# An antibody Fv against a FimD/PapC C-terminal domain

The target was a FimD/PapC C-terminal domain-containing protein from Enterobacterales.

Target sequence: MPDNAEAVQSTQYATLTEGAIGYRKFNVIEGQKILATITLADNSYPPFGASVTNKSNKEVGIVSDKGFVYLAGINPLESLDVLWGDDTRCHIQLPEKIDGTMANVMLLPCK

Starting Fv, numbered sequentially along each chain: VH: EVQLVESGGGLVQPGGSLRLSCAASGYTYDKDSIHWVRQAPGKGLEWIGGILFKILLTIFSPKFKGRFTISADTSKNTAYLQMNSLRAEDTAVYYCARLNLGGTAKYWGQGTLVTVSS VL: DIQMTQSPSSLSASVGDRVTITCRASSSIGDWALHWYQQKPGKAPKLLIYSASKLHSGVPSRFSGSRSGTDFTLTISSLQPEDFATYYCQQYTSRTTFGQGTKVEIK

This is the structural model for those sequences.
Amino acid sequence: MPDNAEAVQSTQYATLTEGAIGYRKFNVIEGQKILATITLADNSYPPFGASVTNKSNKEVGIVSDKGFVYLAGINPLESLDVLWGDDTRCHIQLPEKIDGTMANVMLLPCK
Amino acid sequence: EVQLVESGGGLVQPGGSLRLSCAASGYTYDKDSIHWVRQAPGKGLEWIGGILFKILLTIFSPKFKGRFTISADTSKNTAYLQMNSLRAEDTAVYYCARLNLGGTAKYWGQGTLVTVSS
Amino acid sequence: DIQMTQSPSSLSASVGDRVTITCRASSSIGDWALHWYQQKPGKAPKLLIYSASKLHSGVPSRFSGSRSGTDFTLTISSLQPEDFATYYCQQYTSRTTFGQGTKVEIK
């Protein structure tokens, strides 16, 4: 379990909610919310601050230490992009069941 | 033009505390982060930690976690390094640097000297 | 955490020499994660090479970077007087670390 998991979850959730307040308050947190660790093909992690976006280019999470991320507004079977650097990216295919929690952080390979 | 200016360095006694500031100008929202790196006299670069301004998310070297904290005031475009329980080995020039998402530090301040001495 | 072992710690060279400096990562990292800096006395570090081999804007073409396995190399093809400095590698995968530095001195 990554260090500061509780603080990371609170920070990322507050950012997503705060940025949407007054516009889409009732619709901002549609979809599911999970805790996950994103891994790369070589078993390393995306860097601190890497952006996770959906197909509509909406940011659904920001990677923290050792690939840990709070993802919000995601749906089963959805494709996500993880982006960092000038044009370095990889893709996540969400499974049918998405149920990552603090006790059972979901592992998401990014290819 | 991006500029970073450190301030708040000086002489402090062992066991004391000091807060450094890193004022950034020309900074725009682009997911960059501000990091603190120190260099003891005659020694190499040592990373302390960083903060992502957009969401105030921090990351730390395990060596400094607990004694040092990083914060920011986004309205002032300024990051802070709070150093507590200072020791002689904390004597160094303290730099702030702006890192892009790939971890590349294109922009550095000129550094502020912290001397921890009786 | 990933350790970066930089070698040599110092070297002496003459203007015109080819200089190589190596950083070895303790485990495999992507090219995107490795960067090189130059630092002159009393100055902040200056970016030279990013993503292992990409030359930063304004950096002379005599500087280059390459990789073989876990070994990353900075090369100065023909050393100039302004190149006498200390050089650092940096890895940035999750947390960042710097190599110990290589001081390049005039012979």

All structures and binding outcomes described here were predicted by computation, and none came from an assay.

## The surface around target F48 and D65

The first step, heavy-chain T58→D + I59→V + light-chain S94→L, was predicted to impair binding severely. Heavy-chain I59 had rested against target F48 and D65, with T58 just grazing F48, while light-chain S94 had hydrogen-bonded to target D65 and the K66 backbone. Leucine lacks that hydroxyl and valine shortens the packing side chain. Either could have mattered, but the variant gave no reliable pose to inspect.

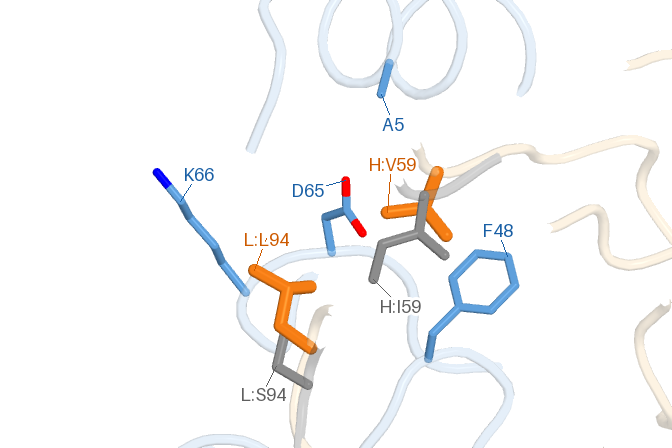
Light-chain S94→L and heavy-chain I59→V near target F48, D65 and K66, with old side chains gray, new ones orange and target residues blue. In every panel, a dashed line is a polar contact in that particular model; the discussion ignores those that don't recur across predictions.

Heavy-chain S33→W + L52→Y + light-chain S94→D was also predicted to impair binding greatly. Heavy-chain S33 had brushed target F48, and L52 had packed against F48 and I62. The new arrangement was uncertain, but large rings may have crowded this area, and the added aspartate may have repelled target D65.

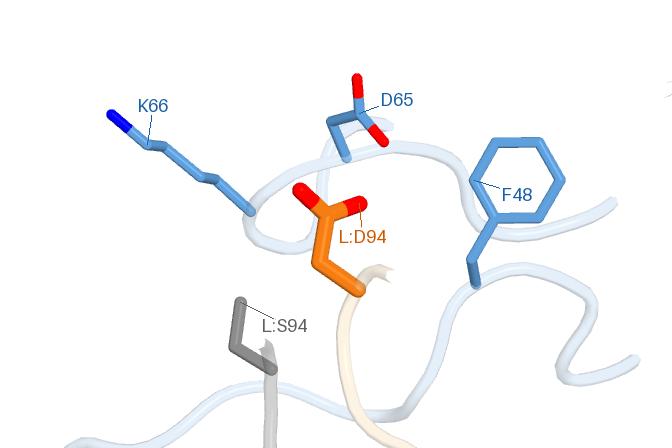
Light-chain S94→D beside target F48, D65 and K66.

A large predicted impairment likewise followed heavy-chain I59→A + G102→F, so the starting Fv remained the working design. Alanine removed most of the side chain that had met target F48 and D65, while phenylalanine added bulk where glycine had skimmed target G85. With no trustworthy pose, lost packing and crowding were both plausible causes.

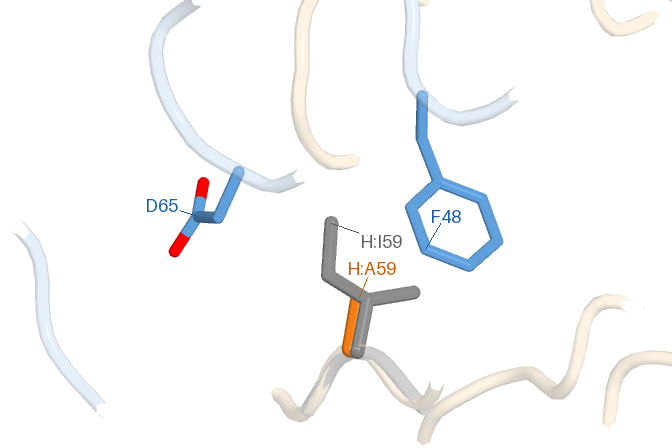
Heavy-chain I59→A laid onto the earlier pose, with target F48 and D65.

## The heavy-chain loops at target I62 and W84

Heavy-chain F53→P + K54→R was predicted to improve binding and entered the working design. Arginine kept lysine's salt bridge to target E59 and its packing on I62, while position 53 had no lasting contact before or after. Elsewhere, light-chain D1 gained a salt bridge to target K66. Proline may have stiffened the loop, or arginine's broad charged group may have suited the glutamate better, but the mutations were not tested separately.

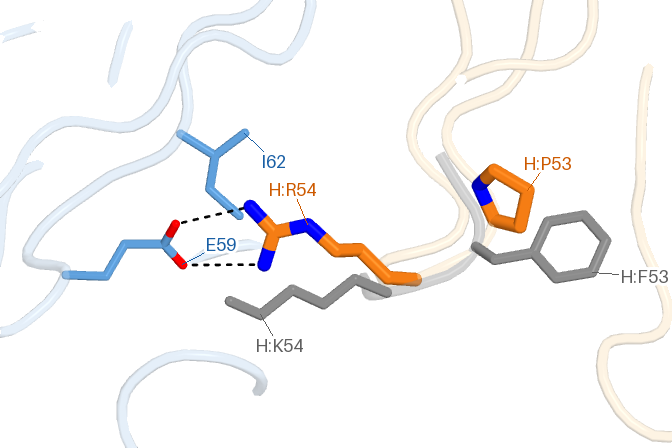
Heavy-chain F53→P + K54→R with target E59 and I62.

The next step, heavy-chain I55→V + light-chain G30→E, was predicted to impair binding. The shorter valine still reached target I62 but lost T11 and T15. Light-chain G30 had made a backbone hydrogen bond to target D42, whereas glutamate put a probably repulsive negative charge near it. The light-chain D1 salt bridge also disappeared, as did the packing of light-chain W32 on target L40.

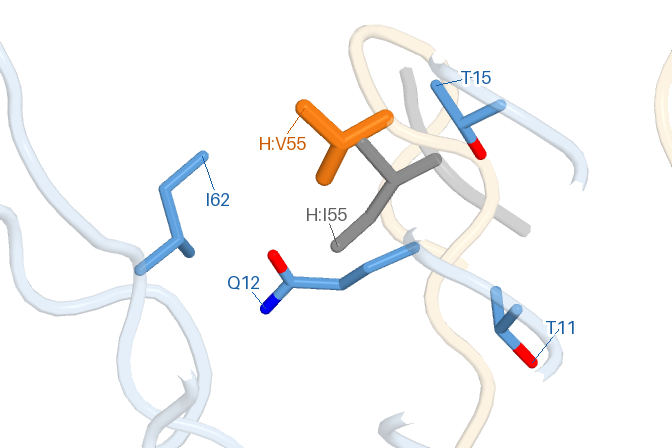
Heavy-chain I55→V among target T11, T15 and I62.

With heavy-chain L101→T + G102→S, binding was predicted to improve, and both mutations were carried forward. Leucine had lain against target G49 and W84. Threonine kept the W84 contact and added a hydrogen bond to the target G85 backbone, which suggested that a small polar group suited this spot. Serine, like the glycine before it, only grazed target W84 and G85, now brushing R89 too.

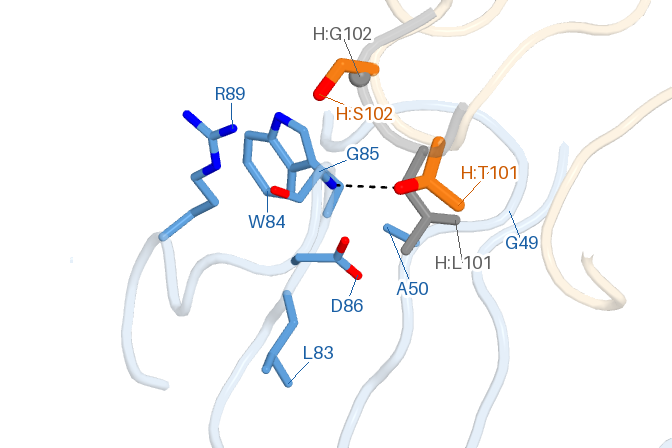
Heavy-chain L101→T + G102→S near target G49, W84, G85 and R89.

## The heavy-chain and light-chain sides of target F48

Heavy-chain S33→M + T58→Y + I59→W left predicted binding about the same and was not kept. Methionine, like serine, merely brushed target F48. Position 58 lost a backbone hydrogen bond to target N4, and tryptophan held target F48 but not D65. As the pose shifted, heavy-chain L52 and L57 lost packing, perhaps offset by gains such as light-chain Y92 against target F48 and a hydrogen bond from heavy-chain S102 to target R89.

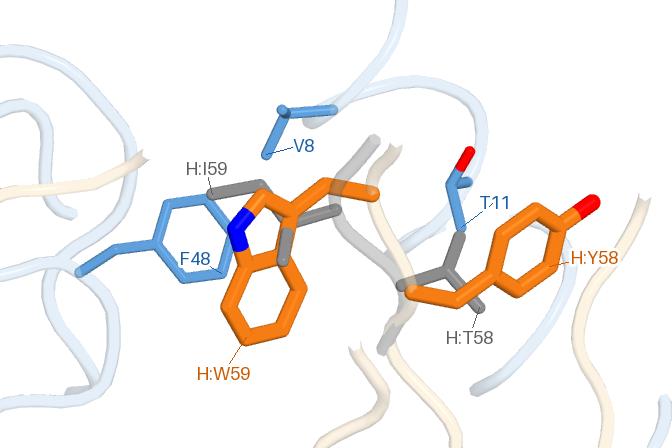
Heavy-chain T58→Y + I59→W near target V8, T11 and F48, with the old binder laid onto the new pose.

Nor did heavy-chain T58→V + light-chain T93→N appreciably change predicted binding. Valine lost the bond to target N4 and only skimmed F48. Light-chain position 93 traded a backbone hydrogen bond with target F48 for bonds to S44 and the Y45 backbone. The exchange appeared roughly even, and the working design stayed as it was.

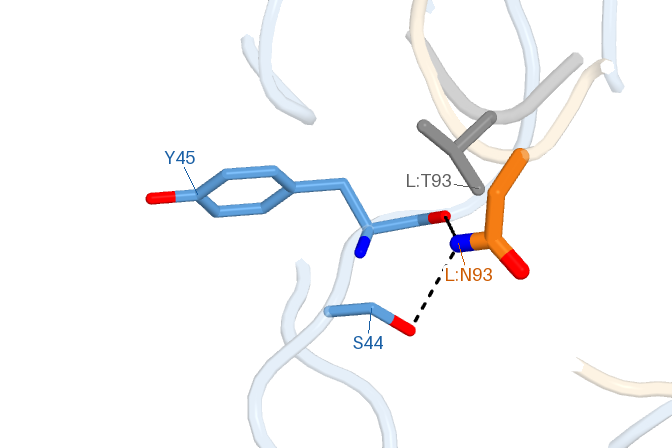
Light-chain T93→N beside target S44 and Y45.

Heavy-chain I51→E + I59→M + light-chain Y92→H was predicted to impair binding. Methionine preserved the packing on target F48 and D65, but glutamate lost isoleucine's faint touch on F48 and may have unsettled the binder by charging a nonpolar position. Light-chain Y92 had packed against target P47 and hydrogen-bonded to the F48 backbone, whereas histidine scarcely reached either.

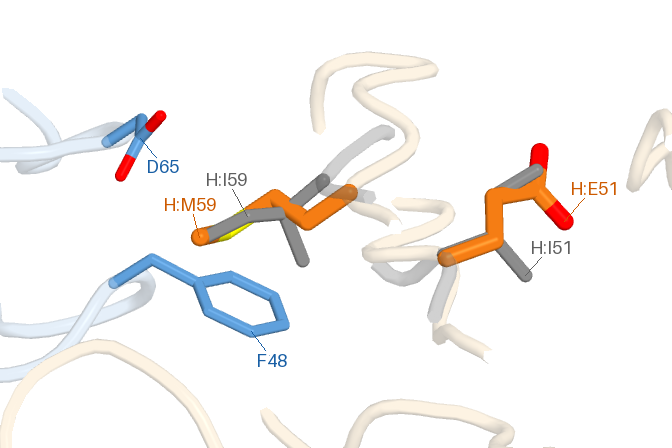
Heavy-chain I51→E + I59→M with target F48 and D65.

## The acidic side chains of target E59 and D65

For heavy-chain I55→W + T101→R, the prediction was impaired binding. Tryptophan retained target I62 but lost T11. Arginine left target W84 and G85 to bond with the G49 backbone and form a salt bridge with E59, which heavy-chain K31 also engaged. Meanwhile heavy-chain R54 lost both target E59 and I62, so the new charge pairs may simply have displaced a useful one.

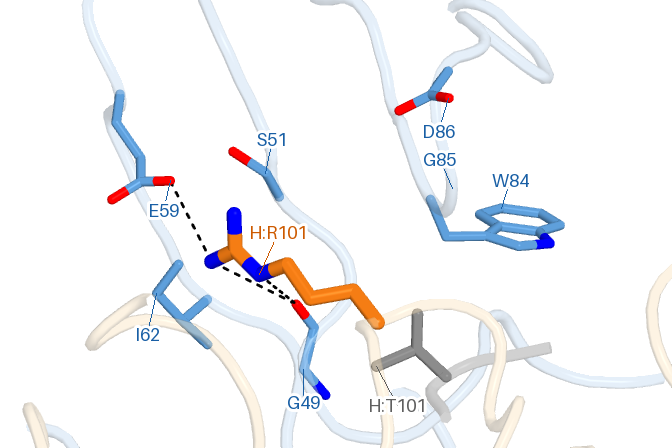
Heavy-chain T101→R among target G49, E59, I62, W84 and G85.

Light-chain T93→D + R95→G made little difference to predicted binding and was not adopted. Aspartate lost the backbone bond to target F48 and only grazed Y45. Glycine gave up arginine's packing and salt bridge with target D65, but also removed a positive charge near K66. That relief, with new contacts from heavy-chain L57 to target T15 and L16, may have balanced the losses.

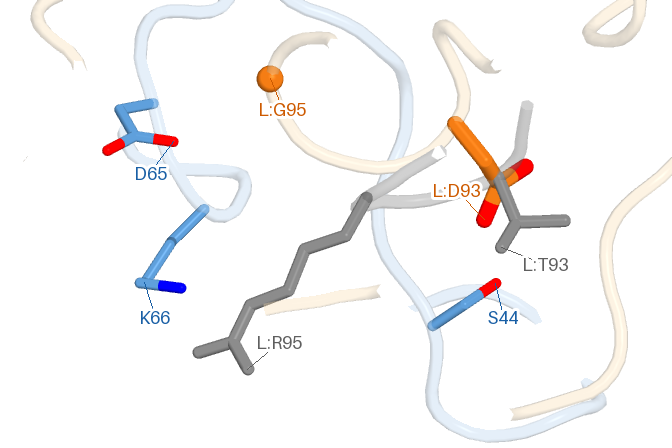
Light-chain T93→D + R95→G near target S44, D65 and K66.

Heavy-chain L52→R + L57→I + light-chain R95→I was predicted to impair binding sharply. Both new heavy-chain residues still packed on target F48, with arginine also reaching I62 and isoleucine trading V8 for L16. Heavy-chain R54 again lost target E59 and I62, possibly displaced by the nearby arginine. Light-chain I95 lost target D65, although the previous step had tolerated that loss.

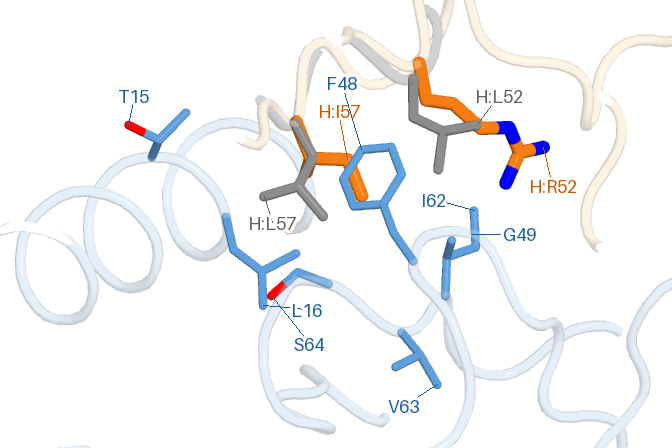
Heavy-chain L52→R + L57→I near target L16, F48, I62 and S64, with the old binder laid onto the new pose.

Heavy-chain I55→L + light-chain S28→D + S94→A was predicted to impair binding as well. In a shifted pose, leucine kept target I62 and exchanged T11 for G19. Aspartate lost serine's slight contact with target D42. Light-chain S94 had sat against target D65 and K66, whereas alanine only brushed F48 and D65, a loosening that may have contributed.

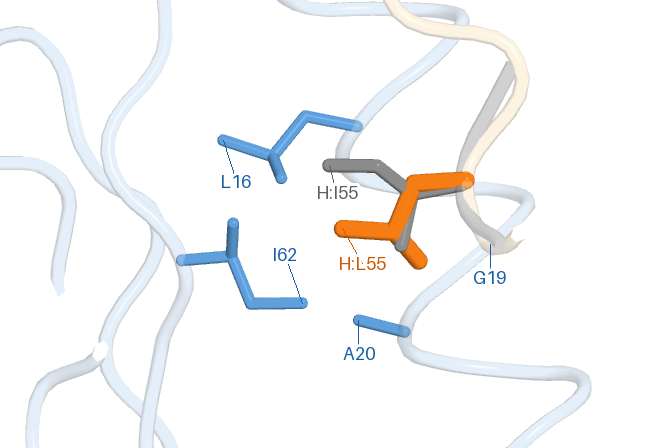
Heavy-chain I55→L near target G19 and I62, with the old binder laid onto the new pose.

## Light-chain CDR3 and target P47

A severe impairment of binding was predicted for heavy-chain S33→Y + I59→M + light-chain Y92→V. The new tyrosine packed on target F48 and G49 and hydrogen-bonded to the F48 backbone, while methionine kept isoleucine's contacts. Valine, however, lost the light chain's side-chain bond to that backbone and hardly reached target P47, and heavy-chain R54 came off target I62. The added ring may have made its contacts at its neighbors' expense.

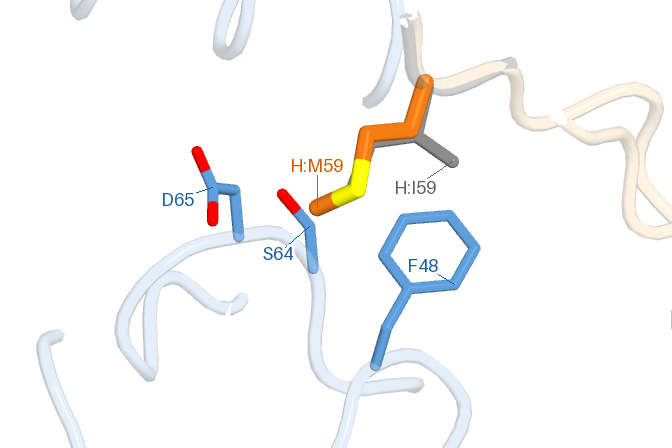
Heavy-chain I59→M near target F48, S64 and D65, with the old binder laid onto the new pose.

Predicted binding was essentially unchanged by heavy-chain Y29→H + light-chain Y92→H + R95→A, which was set aside. Position 29 had no stable contact in either form. Light-chain H92 again only skimmed target P47 and F48, and alanine shed both the salt bridge to target D65 and the like-charge approach to K66. Histidine at 92 was therefore tolerable in at least this combination.

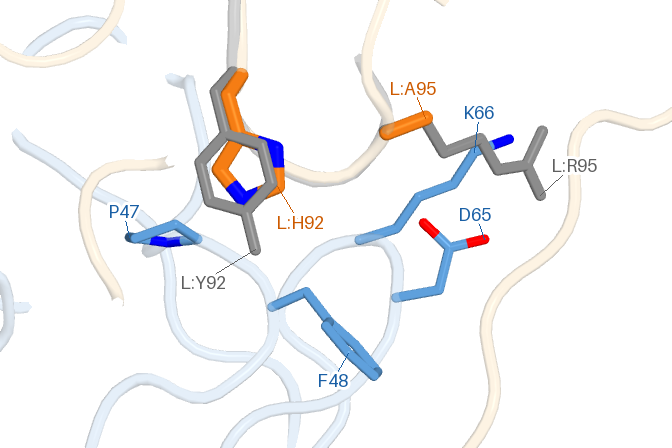
Light-chain Y92→H + R95→A with target P47, F48, D65 and K66.

Heavy-chain T101→N + light-chain Y92→L + T93→I was likewise predicted to be neutral, and the working design stood. Asparagine reproduced threonine's packing on target W84 and its bond to the G85 backbone, consistent with a preference for a compact polar residue. Leucine lost tyrosine's hydrogen bond and most of its contact with target P47, while isoleucine exchanged a backbone bond with target F48 for packing on S44.

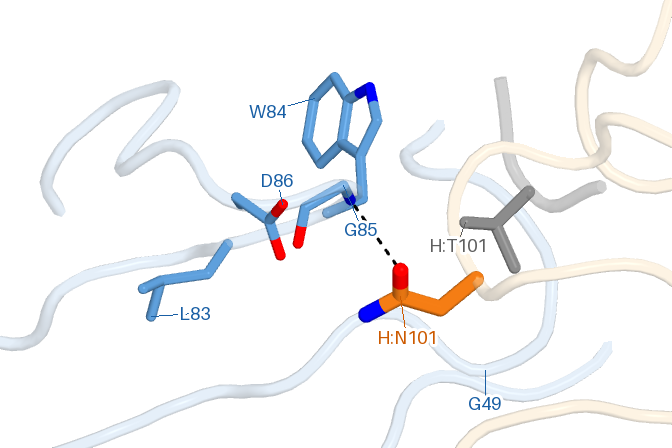
Heavy-chain T101→N near target G49, W84 and G85.

## The periphery and heavy-chain CDR2

Heavy-chain Y29→D + T104→I + light-chain T96→A was predicted to improve binding and became part of the working design. None of these positions touched the target consistently, before or after. Elsewhere, heavy-chain L57 lost target V8 and heavy-chain K65 lost a salt bridge to target D3. The contacts did not explain the gain.

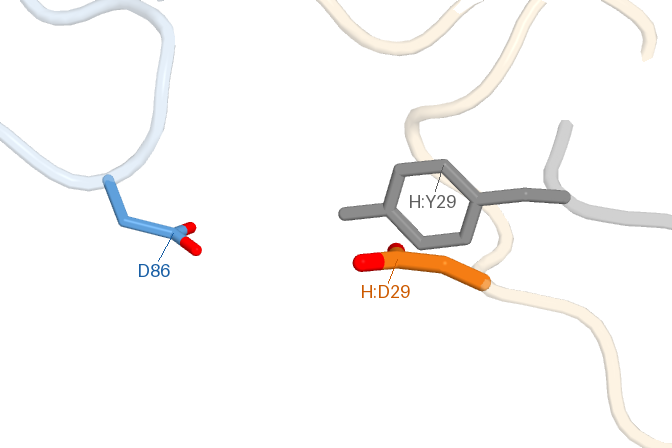
Heavy-chain Y29→D shown with target D86.

Heavy-chain L52→I + L57→R was predicted to impair binding and was dropped. Isoleucine kept target F48 and added G49, but arginine left F48 to lie against target S64 and F68. The pose moved, and light-chain S94 lost its hydrogen bonds to target D65 and K66. New contacts from heavy-chain S102 to target G85 and from light-chain W32 to target R89 apparently did not compensate.

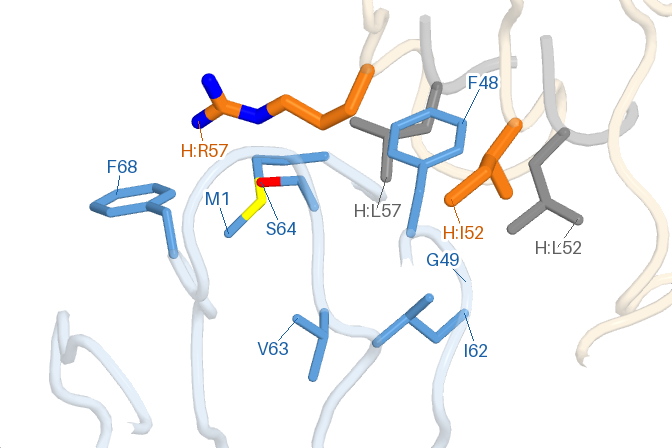
Heavy-chain L52→I + L57→R among target F48, G49, S64 and F68.

## The whole interface

The best design carried heavy-chain Y29→D + F53→P + K54→R + L101→T + G102→S + T104→I + light-chain T96→A. It was predicted to bind far better than the starting Fv, through a confidently modelled interface.

Final design: VH: EVQLVESGGGLVQPGGSLRLSCAASGYTDDKDSIHWVRQAPGKGLEWIGGILPRILLTIFSPKFKGRFTISADTSKNTAYLQMNSLRAEDTAVYYCARLNTSGIAKYWGQGTLVTVSS VL: DIQMTQSPSSLSASVGDRVTITCRASSSIGDWALHWYQQKPGKAPKLLIYSASKLHSGVPSRFSGSRSGTDFTLTISSLQPEDFATYYCQQYTSRATFGQGTKVEIK

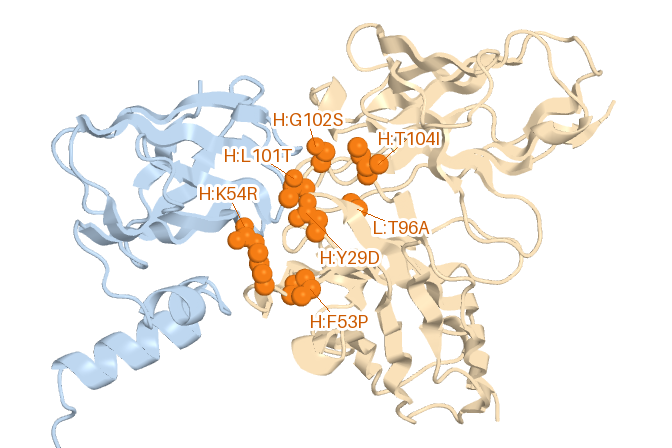
The final complex, with the target pale blue, the binder pale orange and side chains that differ from the start as orange spheres.

The predictions favored a nonpolar heavy-chain surface, with L52, L57 and I59 around target F48 and I55 against target Y23 and I62. Beside it they favored heavy-chain R54 paired with target E59, and a compact polar residue at heavy-chain 101, threonine or asparagine, able to touch target W84 and bond to the G85 backbone. In the light chain, W32 and Y92 supplied aromatic packing on target P47, and the small hydroxyl-bearing S94 bonded to target D65 and the K66 backbone. Light-chain positions 92, 93 and 95 accepted replacements in some combinations.

The predictions disfavored every combination that replaced heavy-chain L52, I55 or L57 or light-chain S94, shortened heavy-chain I59, or put an aromatic ring at heavy-chain 33 or 102. They also disfavored those adding arginine at heavy-chain 52, 57 or 101. Because the mutations always came in groups, these patterns were inferences, but together they favored keeping the packing around target F48 intact and making modest changes at its edges.